# Editing a nanobody against a CysQ family nucleotidase

A site where strands, loops and helices meet asks a binder to do several kinds of chemistry at once. This one, on a 3'(2'),5'-bisphosphate nucleotidase CysQ family protein from Caulobacteraceae, mixed nonpolar side chains with charges, amides and exposed backbone. Covering nonpolar surface is generally favorable, but each polar group removed from water needs a new partner.

The target sequence, possibly one domain of the protein: PIRVRERPADAVALVSHSISDEDALRLAARNGCTQWQGMDSSLKFCLIAEGRFDAYPRTGPTSEWDTAAGQAVLEAAGGRVLAEDGRPLAYGKPGFLNGPFSAIGA

The starting binder, a 116-residue nanobody: QVQLVESGGGLVQPGGRLRLSCAASGFTFSYSMVQWYRQSPGTERELVAAISPKGSYTDYGDSVKGRFTISRDNAKTTVYLEMNSLKPEDTATYYCSAPGPYEPYWGRGTQVTVSS

Predicted complex (target, then binder):
């Protein structure tokens, strides 16, 4: 069984490889992280669920198809996926589009 | 295969200077924060310096602020640590490290010895 990790003092956010250092710092800080790592892989949810990294903030558009399986895995491991308003990312939305979200371990 | 290879260590007198290099391969270097750590026998590993993927942000341990400078050259996939005003307390094995998808990547280390 996989489990999100206890959040370390030097928590690491997974971000797009193309993001600027300034934007990455801002997104990481919003999620309680002091470090960040660029990642192109759809594995970001799984890596947080396995306790390897701590947050995945996303500002660009996604479809519900892009997030549903990863969200299920992360939630089963004790994490959460939150919309911009702090509520859980919901499904069945018009057009099946997500706004910004943060996928969070502990 | 991921490799981090440190070099540039050596014996130097107090007040001296050294420049360490960490050559990286086998992963996408420009996506990664990189840190320098050091460890003396009988102590825990200590963060020395950190640098952001694009090089815009740096951070330093309190004991080295103002004396050490971290930098990177993404075209050469190399991180540097310029060490000035060296003290006997800086004697340690220095390691570079980067986050990995399953565990951090570590180099084998390079020895720095500051002695009269």
């Amino acid at each position: 069984p996989i489990r999100v990790r206890e959040r370390p003092a030097d928590a690491v956010a997974l971000v797009s490889h193309s993001i600027s250092d300034e934007d990455a710092l801002r997104l990481a800080a919003r999620n309680g992280c002091t470090q960040w790592q660029g990642m192109d892989s759809s594995l970001k949810f799984c890596l947080i669920a396995e306790g390897r990294f701590d947050a995945y903030p996303r500002t660009g558009p996604t479809s519900e198809w892009d997030t549903a399986a990863g969200q299920a895995v992360l939630e089963a491991a004790g994490g959460r996926v939150l919309a911009e308003d702090g509520r859980p990312l919901a499904y069945g939305k018009p057009g099946f589009l997500n706004g910004p979200f943060s996928a969070i371990g502990a | 295969q991921v490799q981090l290879v440190e070099s540039g260590g050596g014996l130097v007198q107090p007040g001296g200077r050294l420049r360490l290099s960490c050559a990286a391969s086998g992963f996408t270097f420009s996506y990664s924060m990189v840190q320098w750590y050091r460890q003396s026998p009988g102590t825990e590993r200590e963060l020395v310096a950190a640098i952001s993927p694009k090089g815009s942000y740096t951070d330093y341990g309190d004991s080295v602020k103002g004396r050490f400078t971290i930098s990177r050259d993404n075209a050469k996939t190399t991180v540097y640590l310029e060490m000035n005003s060296l003290k006997p307390e800086d004697t340690a094995t220095y390691y570079c490290s980067a986050p990995g998808p399953y565990e951090p990547y570590w180099g084998r280390g390079t020895q720095v010895t500051v002695s009269s």

All structures and outcomes here were predicted by a model, and none was checked experimentally. Numbering runs sequentially along each chain and follows no antibody scheme. Each variant was made from the best design so far, called the parent sequence.

## P99A/Y102F

In the binder's CDR3 loop, Pro99 grazed target Gln37 and Tyr102 rested against target Arg52. The binder bearing P99A/Y102F was predicted to engage the target less tightly than the parent sequence, and was set aside. It could not be placed reliably, so no contacts explained the loss.

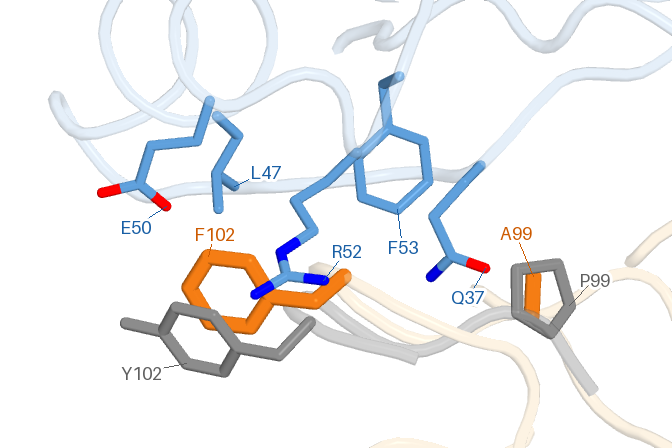
P99A/Y102F is laid onto the parent's pose near target Gln37 and Arg52, with old side chains gray, new ones orange and target residues blue. In every panel, a dashed line is a polar contact in that particular model; the discussion ignores those that don't recur across predictions.

## Y31R

Binder Tyr31, in CDR1, lay against target His17, Gly38 and Asp40, with a backbone-to-backbone hydrogen bond to Gly38 and a further bond to Asp40. The predicted effect of Y31R was unfavorable for binding, and tyrosine stayed. No dependable pose emerged. Arginine might seem suited to a nearby aspartate, but its flexible chain may have replaced the ring poorly.

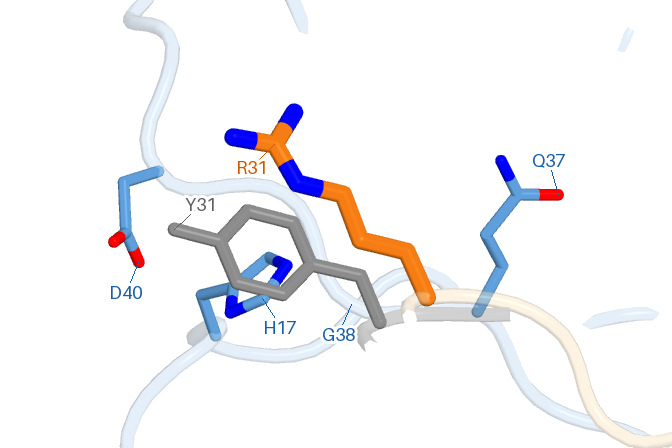
Y31R is shown beside target His17, Gly38 and Asp40.

## Y31L/S56T

This variant replaced the same ring along with CDR2 Ser56, which hydrogen-bonded to target Asp21 through both backbone and side chain. Following Y31L/S56T, the binder was expected to bind more weakly, and neither edit was kept. Its placement was uncertain. Leucine lacks a flat aromatic face and threonine adds a branch, and either could have spoiled the fit.

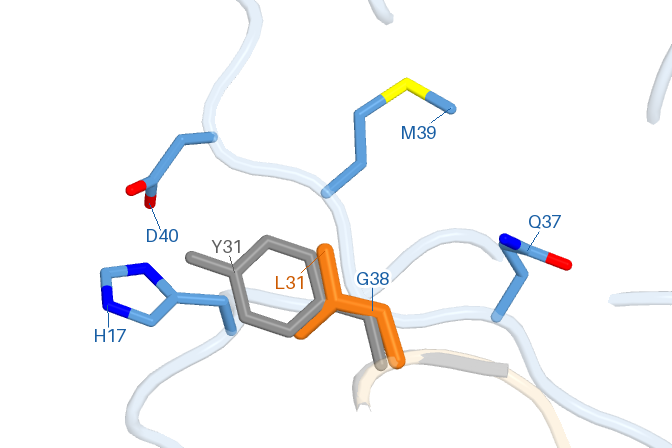
Y31L is shown with target His17, Gly38 and Asp40.

## Y102Q/P104R

In CDR3, Tyr102 leaned on target Arg52, while Pro104 had no steady partner. The binder bearing Y102Q/P104R was predicted to engage the target far more tightly, and became the parent sequence. Binder Gln102 only brushed target Arg52, but Arg104 and framework Tyr37 both gained hydrogen bonds to target Gln35. Satisfying that glutamine plausibly helped, although the two edits' contributions could not be separated.

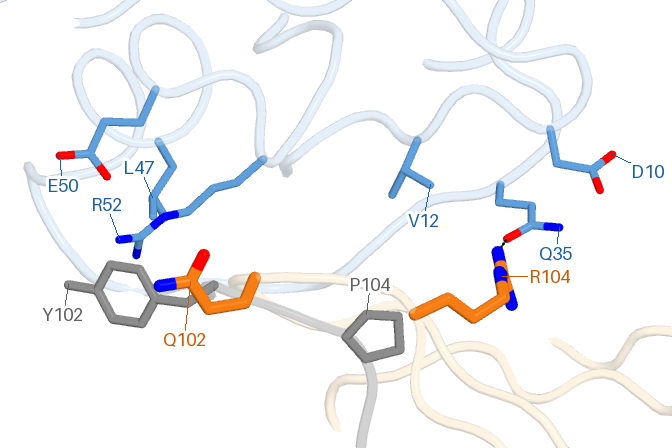
Y102Q/P104R is shown with target Asp10, Gln35 and Arg52.

## Y31F/P101L

Binder Tyr31 now contacted target His17 and Gly38, and CDR3 Pro101 skimmed target Leu47, Arg52 and Phe53. The computed effect of Y31F/P101L was roughly neutral for binding, so the parent sequence stood. Phe31 preserved the packing and backbone bond, suggesting that the hydroxyl was dispensable here. Leu101 reached target Met39 without evident net benefit.

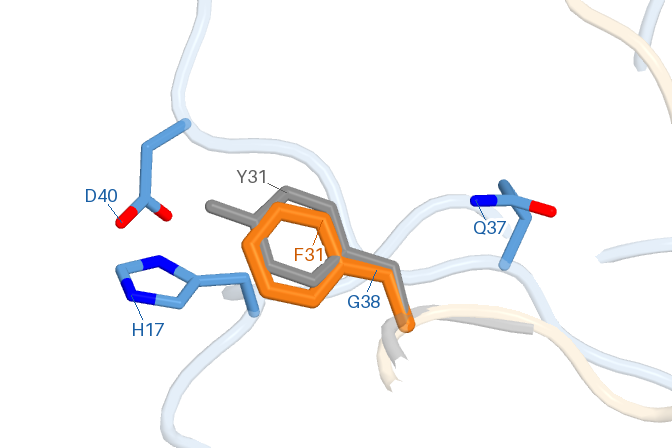
Y31F is shown beside target His17 and Gly38.

## Y31P

Proline next replaced binder Tyr31, which touched target His17 and paired backbones with target Gly38. Following Y31P, predicted binding was far weaker, and the edit was dropped. No trustworthy pose remained. Proline has neither an aromatic ring nor a backbone NH, and it restricts loop shape, so both packing and pairing may have suffered.

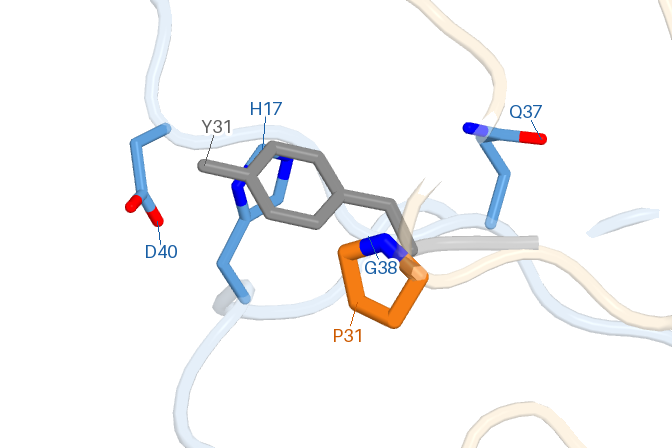
Y31P is shown with target His17, Gln37 and Gly38.

## G55E/Y57N

In CDR2, the Gly55 backbone hydrogen-bonded to target Asp21, and Tyr57 covered target Leu25 and Trp36. The binder bearing G55E/Y57N was modelled as engaging far less tightly than the parent sequence, and was discarded. Its position was unresolved. Glutamate could have repelled target Asp21 or strained the turn, while asparagine offered little nonpolar surface.

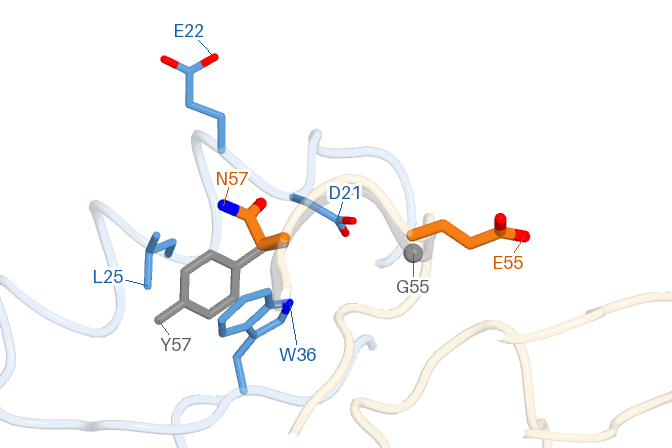
G55E/Y57N is shown with target Asp21, Leu25 and Trp36.

## Y31F/M33F

In CDR1, Tyr31 met target His17 and Gly38, while Met33 lay across target Gln35 and Trp36. The predicted effect of Y31F/M33F was strongly unfavorable for binding, and neither edit was retained. There was no reliable pose to inspect. Because Phe31 had been tolerated alongside P101L, suspicion fell on Phe33, whose rigid ring may not have fitted where flexible methionine did.

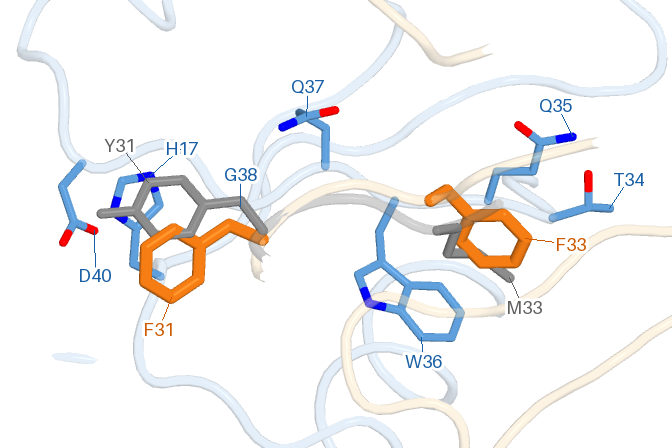
Y31F/M33F is shown with target His17, Gln35, Trp36 and Gly38.

## M33S

This edit shortened binder Met33, the side chain resting on target Gln35 and Trp36. Following M33S, the binder was expected to bind far more weakly, so methionine remained. The variant had no convincing placement. Serine was probably too small and polar to cover the same surface.

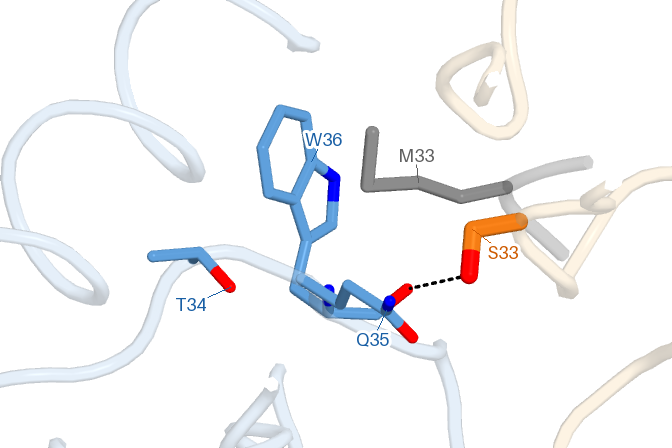
M33S is shown beside target Thr34, Gln35 and Trp36.

## Q35T/K54R

The binder's Gln35, in CDR1, lightly touched the target's Gln35. CDR2 Lys54 hydrogen-bonded to the backbone of target Ile19, and met target Asp21 through packing and its own backbone. The binder bearing Q35T/K54R was predicted to engage more tightly, and became the parent sequence. Thr35 still made only slight contact, while Arg54 kept lysine's interactions and added a bond to the backbone of target His17. Arginine's several donors suit a run of carbonyls, which offered a possible explanation, but neither edit was tested alone.

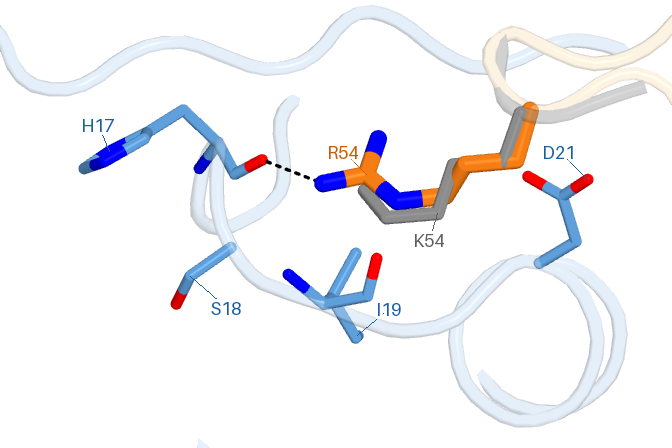
K54R is shown with target His17, Ile19 and Asp21.

## M33S with Thr35 and Arg54 present

In the updated parent sequence, binder Met33 still lay on target Gln35 and Trp36. The computed effect of M33S was again strongly unfavorable for binding, and it was rejected. Ser33 touched target Gln35 and hydrogen-bonded to the backbone of target Trp36 through both backbone and side chain. However, its packing against that tryptophan disappeared, as did the bond from binder Tyr37 to target Gln35. The new hydrogen bonds apparently could not repay those losses.

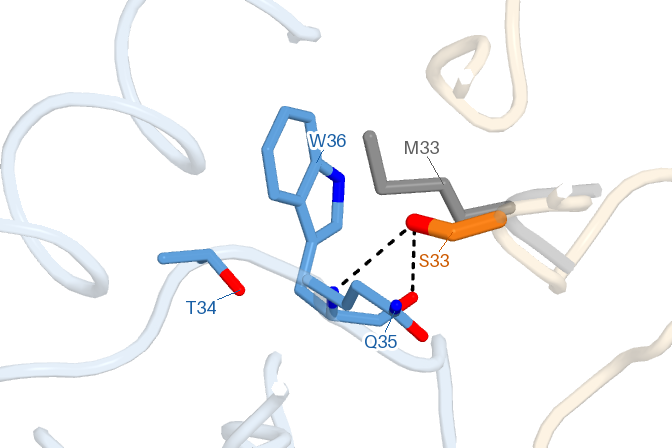
M33S is shown in this background with target Thr34, Gln35 and Trp36.

## P99A

Binder Pro99, in CDR3, now sat against target Val12. Following P99A, the binder was predicted to bind more strongly, and the edit was carried forward. Ala99 kept that contact, and binder Glu103 gained a salt bridge to target Arg52. Removing proline's constraint may have let the loop settle differently. The earlier loss with P99A/Y102F could therefore have reflected either Y102F or the different background.

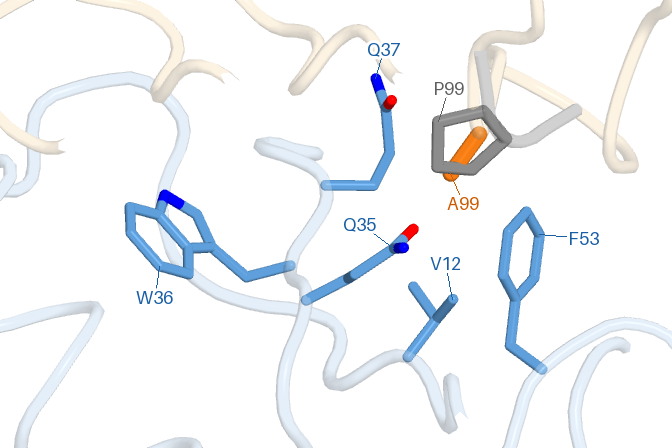
P99A is shown with target Val12, Gln37 and Phe53.

## Q102L

CDR3 Gln102 made only glancing contact with target Leu47, Arg52 and Phe53. The binder bearing Q102L was predicted to engage about as tightly as the parent sequence, which was retained. Leucine touched the same residues just as lightly, probably burying too little surface to profit from being nonpolar.

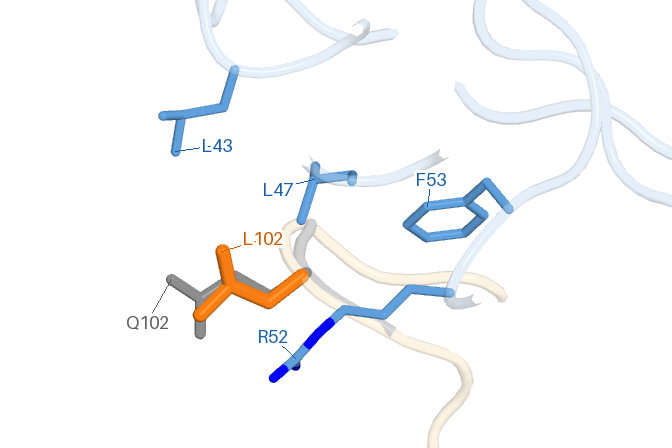
Q102L is shown with target Leu47, Arg52 and Phe53.

## P53L

CDR2 Pro53 nestled against target Trp36. The modelled effect of P53L was strongly unfavorable for binding, and proline stayed. No credible pose was found. Proline's compact ring may have both fitted the tryptophan and shaped the turn around target Asp21, roles that leucine would fill poorly.

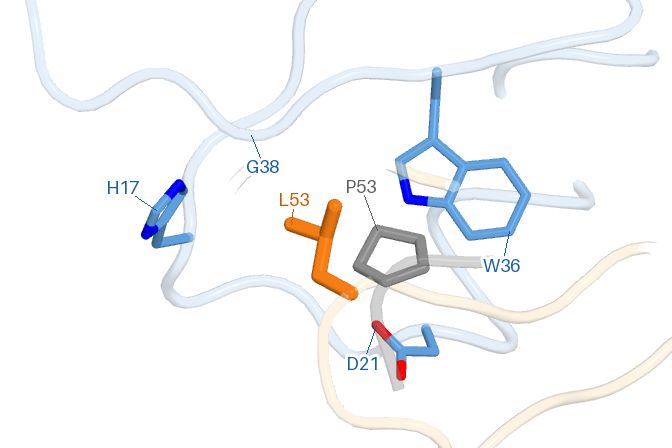
P53L is shown with target His17, Asp21 and Trp36.

## G100R/R104P

In CDR3, Gly100 brushed target Gln37, Met39 and Phe53, and Arg104 hydrogen-bonded to target Gln35. Following G100R/R104P, computed binding was far weaker, and both edits were dropped. The binding geometry was uncertain. Proline could not supply arginine's hydrogen bond, and a large side chain at binder position 100 may have crowded the interface.

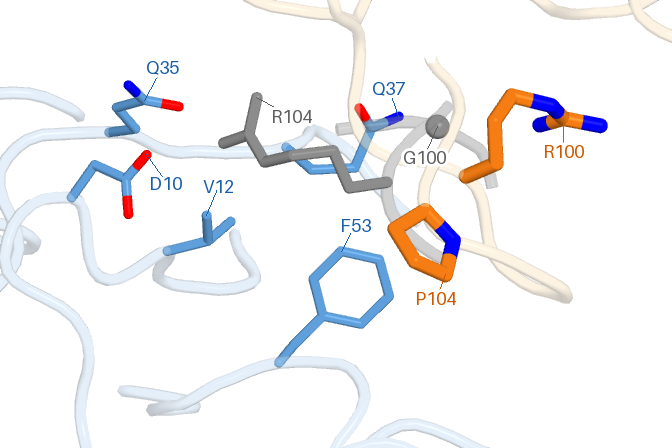
G100R/R104P is laid onto the parent's pose near target Gln35, Gln37 and Phe53.

## S56K/R104N

Binder Ser56 hydrogen-bonded to target Asp21, and binder Arg104 to target Gln35. The binder bearing S56K/R104N was expected to engage far less tightly, leaving the parent sequence unchanged. It could not be positioned with confidence. Despite its complementary charge, lysine may have lost serine's close fit to the aspartate, and asparagine may have been too short to reach the glutamine.

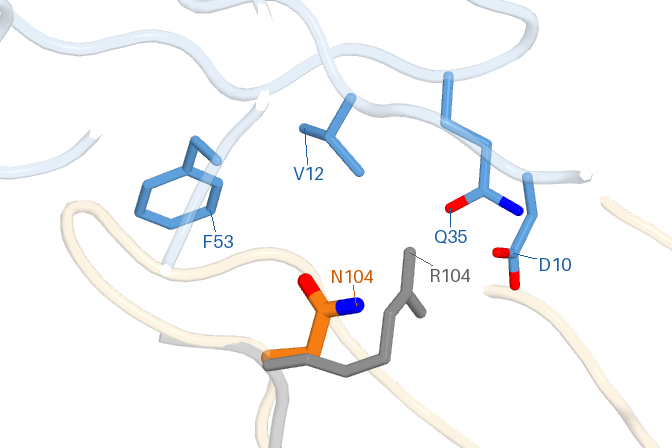
R104N is laid onto the parent's pose near target Asp10 and Gln35.

## Y31F/Y57I

Binder Tyr31 rested on target His17 and Gly38, and binder Tyr57 on target Leu25 and Trp36. The predicted effect of Y31F/Y57I was strongly unfavorable for binding, and both tyrosines stayed. No dependable pose emerged. The earlier tolerance of Phe31 pointed toward Ile57, whose branched side chain may have been a poor substitute for a broad ring.

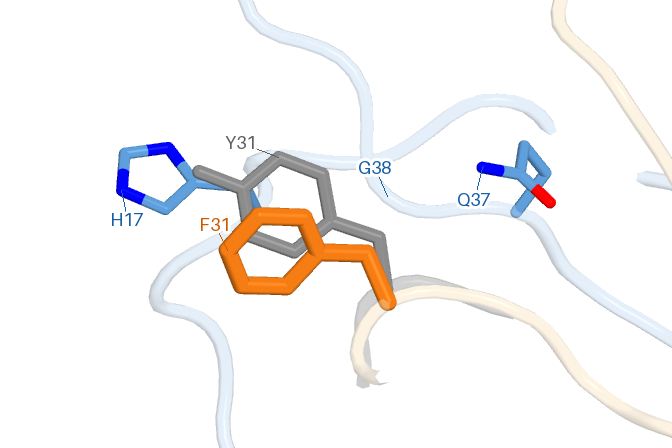
Y31F is laid onto the parent's pose near target His17, Gln37 and Gly38.

## The final design: Q35T/K54R/P99A/Y102Q/P104R

The best design overall had this sequence: QVQLVESGGGLVQPGGRLRLSCAASGFTFSYSMVTWYRQSPGTERELVAAISPRGSYTDYGDSVKGRFTISRDNAKTTVYLEMNSLKPEDTATYYCSAAGPQERYWGRGTQVTVSS

It was predicted to bind far better than the starting nanobody, although confidence in its interface was only moderate.

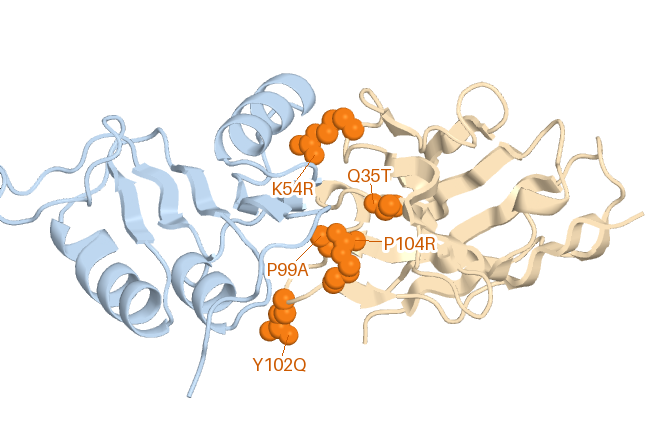
The whole final complex is shown with the target pale blue, the binder pale orange and the side chains that differ from the start as orange spheres.

## What this target wants from a binder

The predictions favored a CDR2 turn that surrounded target Asp21 with hydrogen bonds, from small residues (Ser52, Gly55 and Ser56) and the backbone of Arg54, whose side chain reached the neighboring target loop. They also favored covering target Trp36 with the binder's flexible Met33, compact Pro53 and aromatic Tyr57. Binder position 31 was best served by an aromatic residue that paired backbones with target Gly38.

Target Gln35 was best met by polar partners, namely binder Thr35, Tyr37 and the long Arg104, with Tyr37 also bonding to target Asp10. In CDR3, alanine was preferred to proline at position 99, against target Val12, with acidic Glu103 facing target Arg52. Binder positions 101 and 102 accepted leucine without clear gain.

The predictions argued against serine at binder position 33, leucine at 53 and nonaromatic residues at 31. Less certainly, since these edits came in pairs, they discouraged a ring at 33, long charged side chains at 55, 56 or 100, and the loss of Tyr57 or Arg104.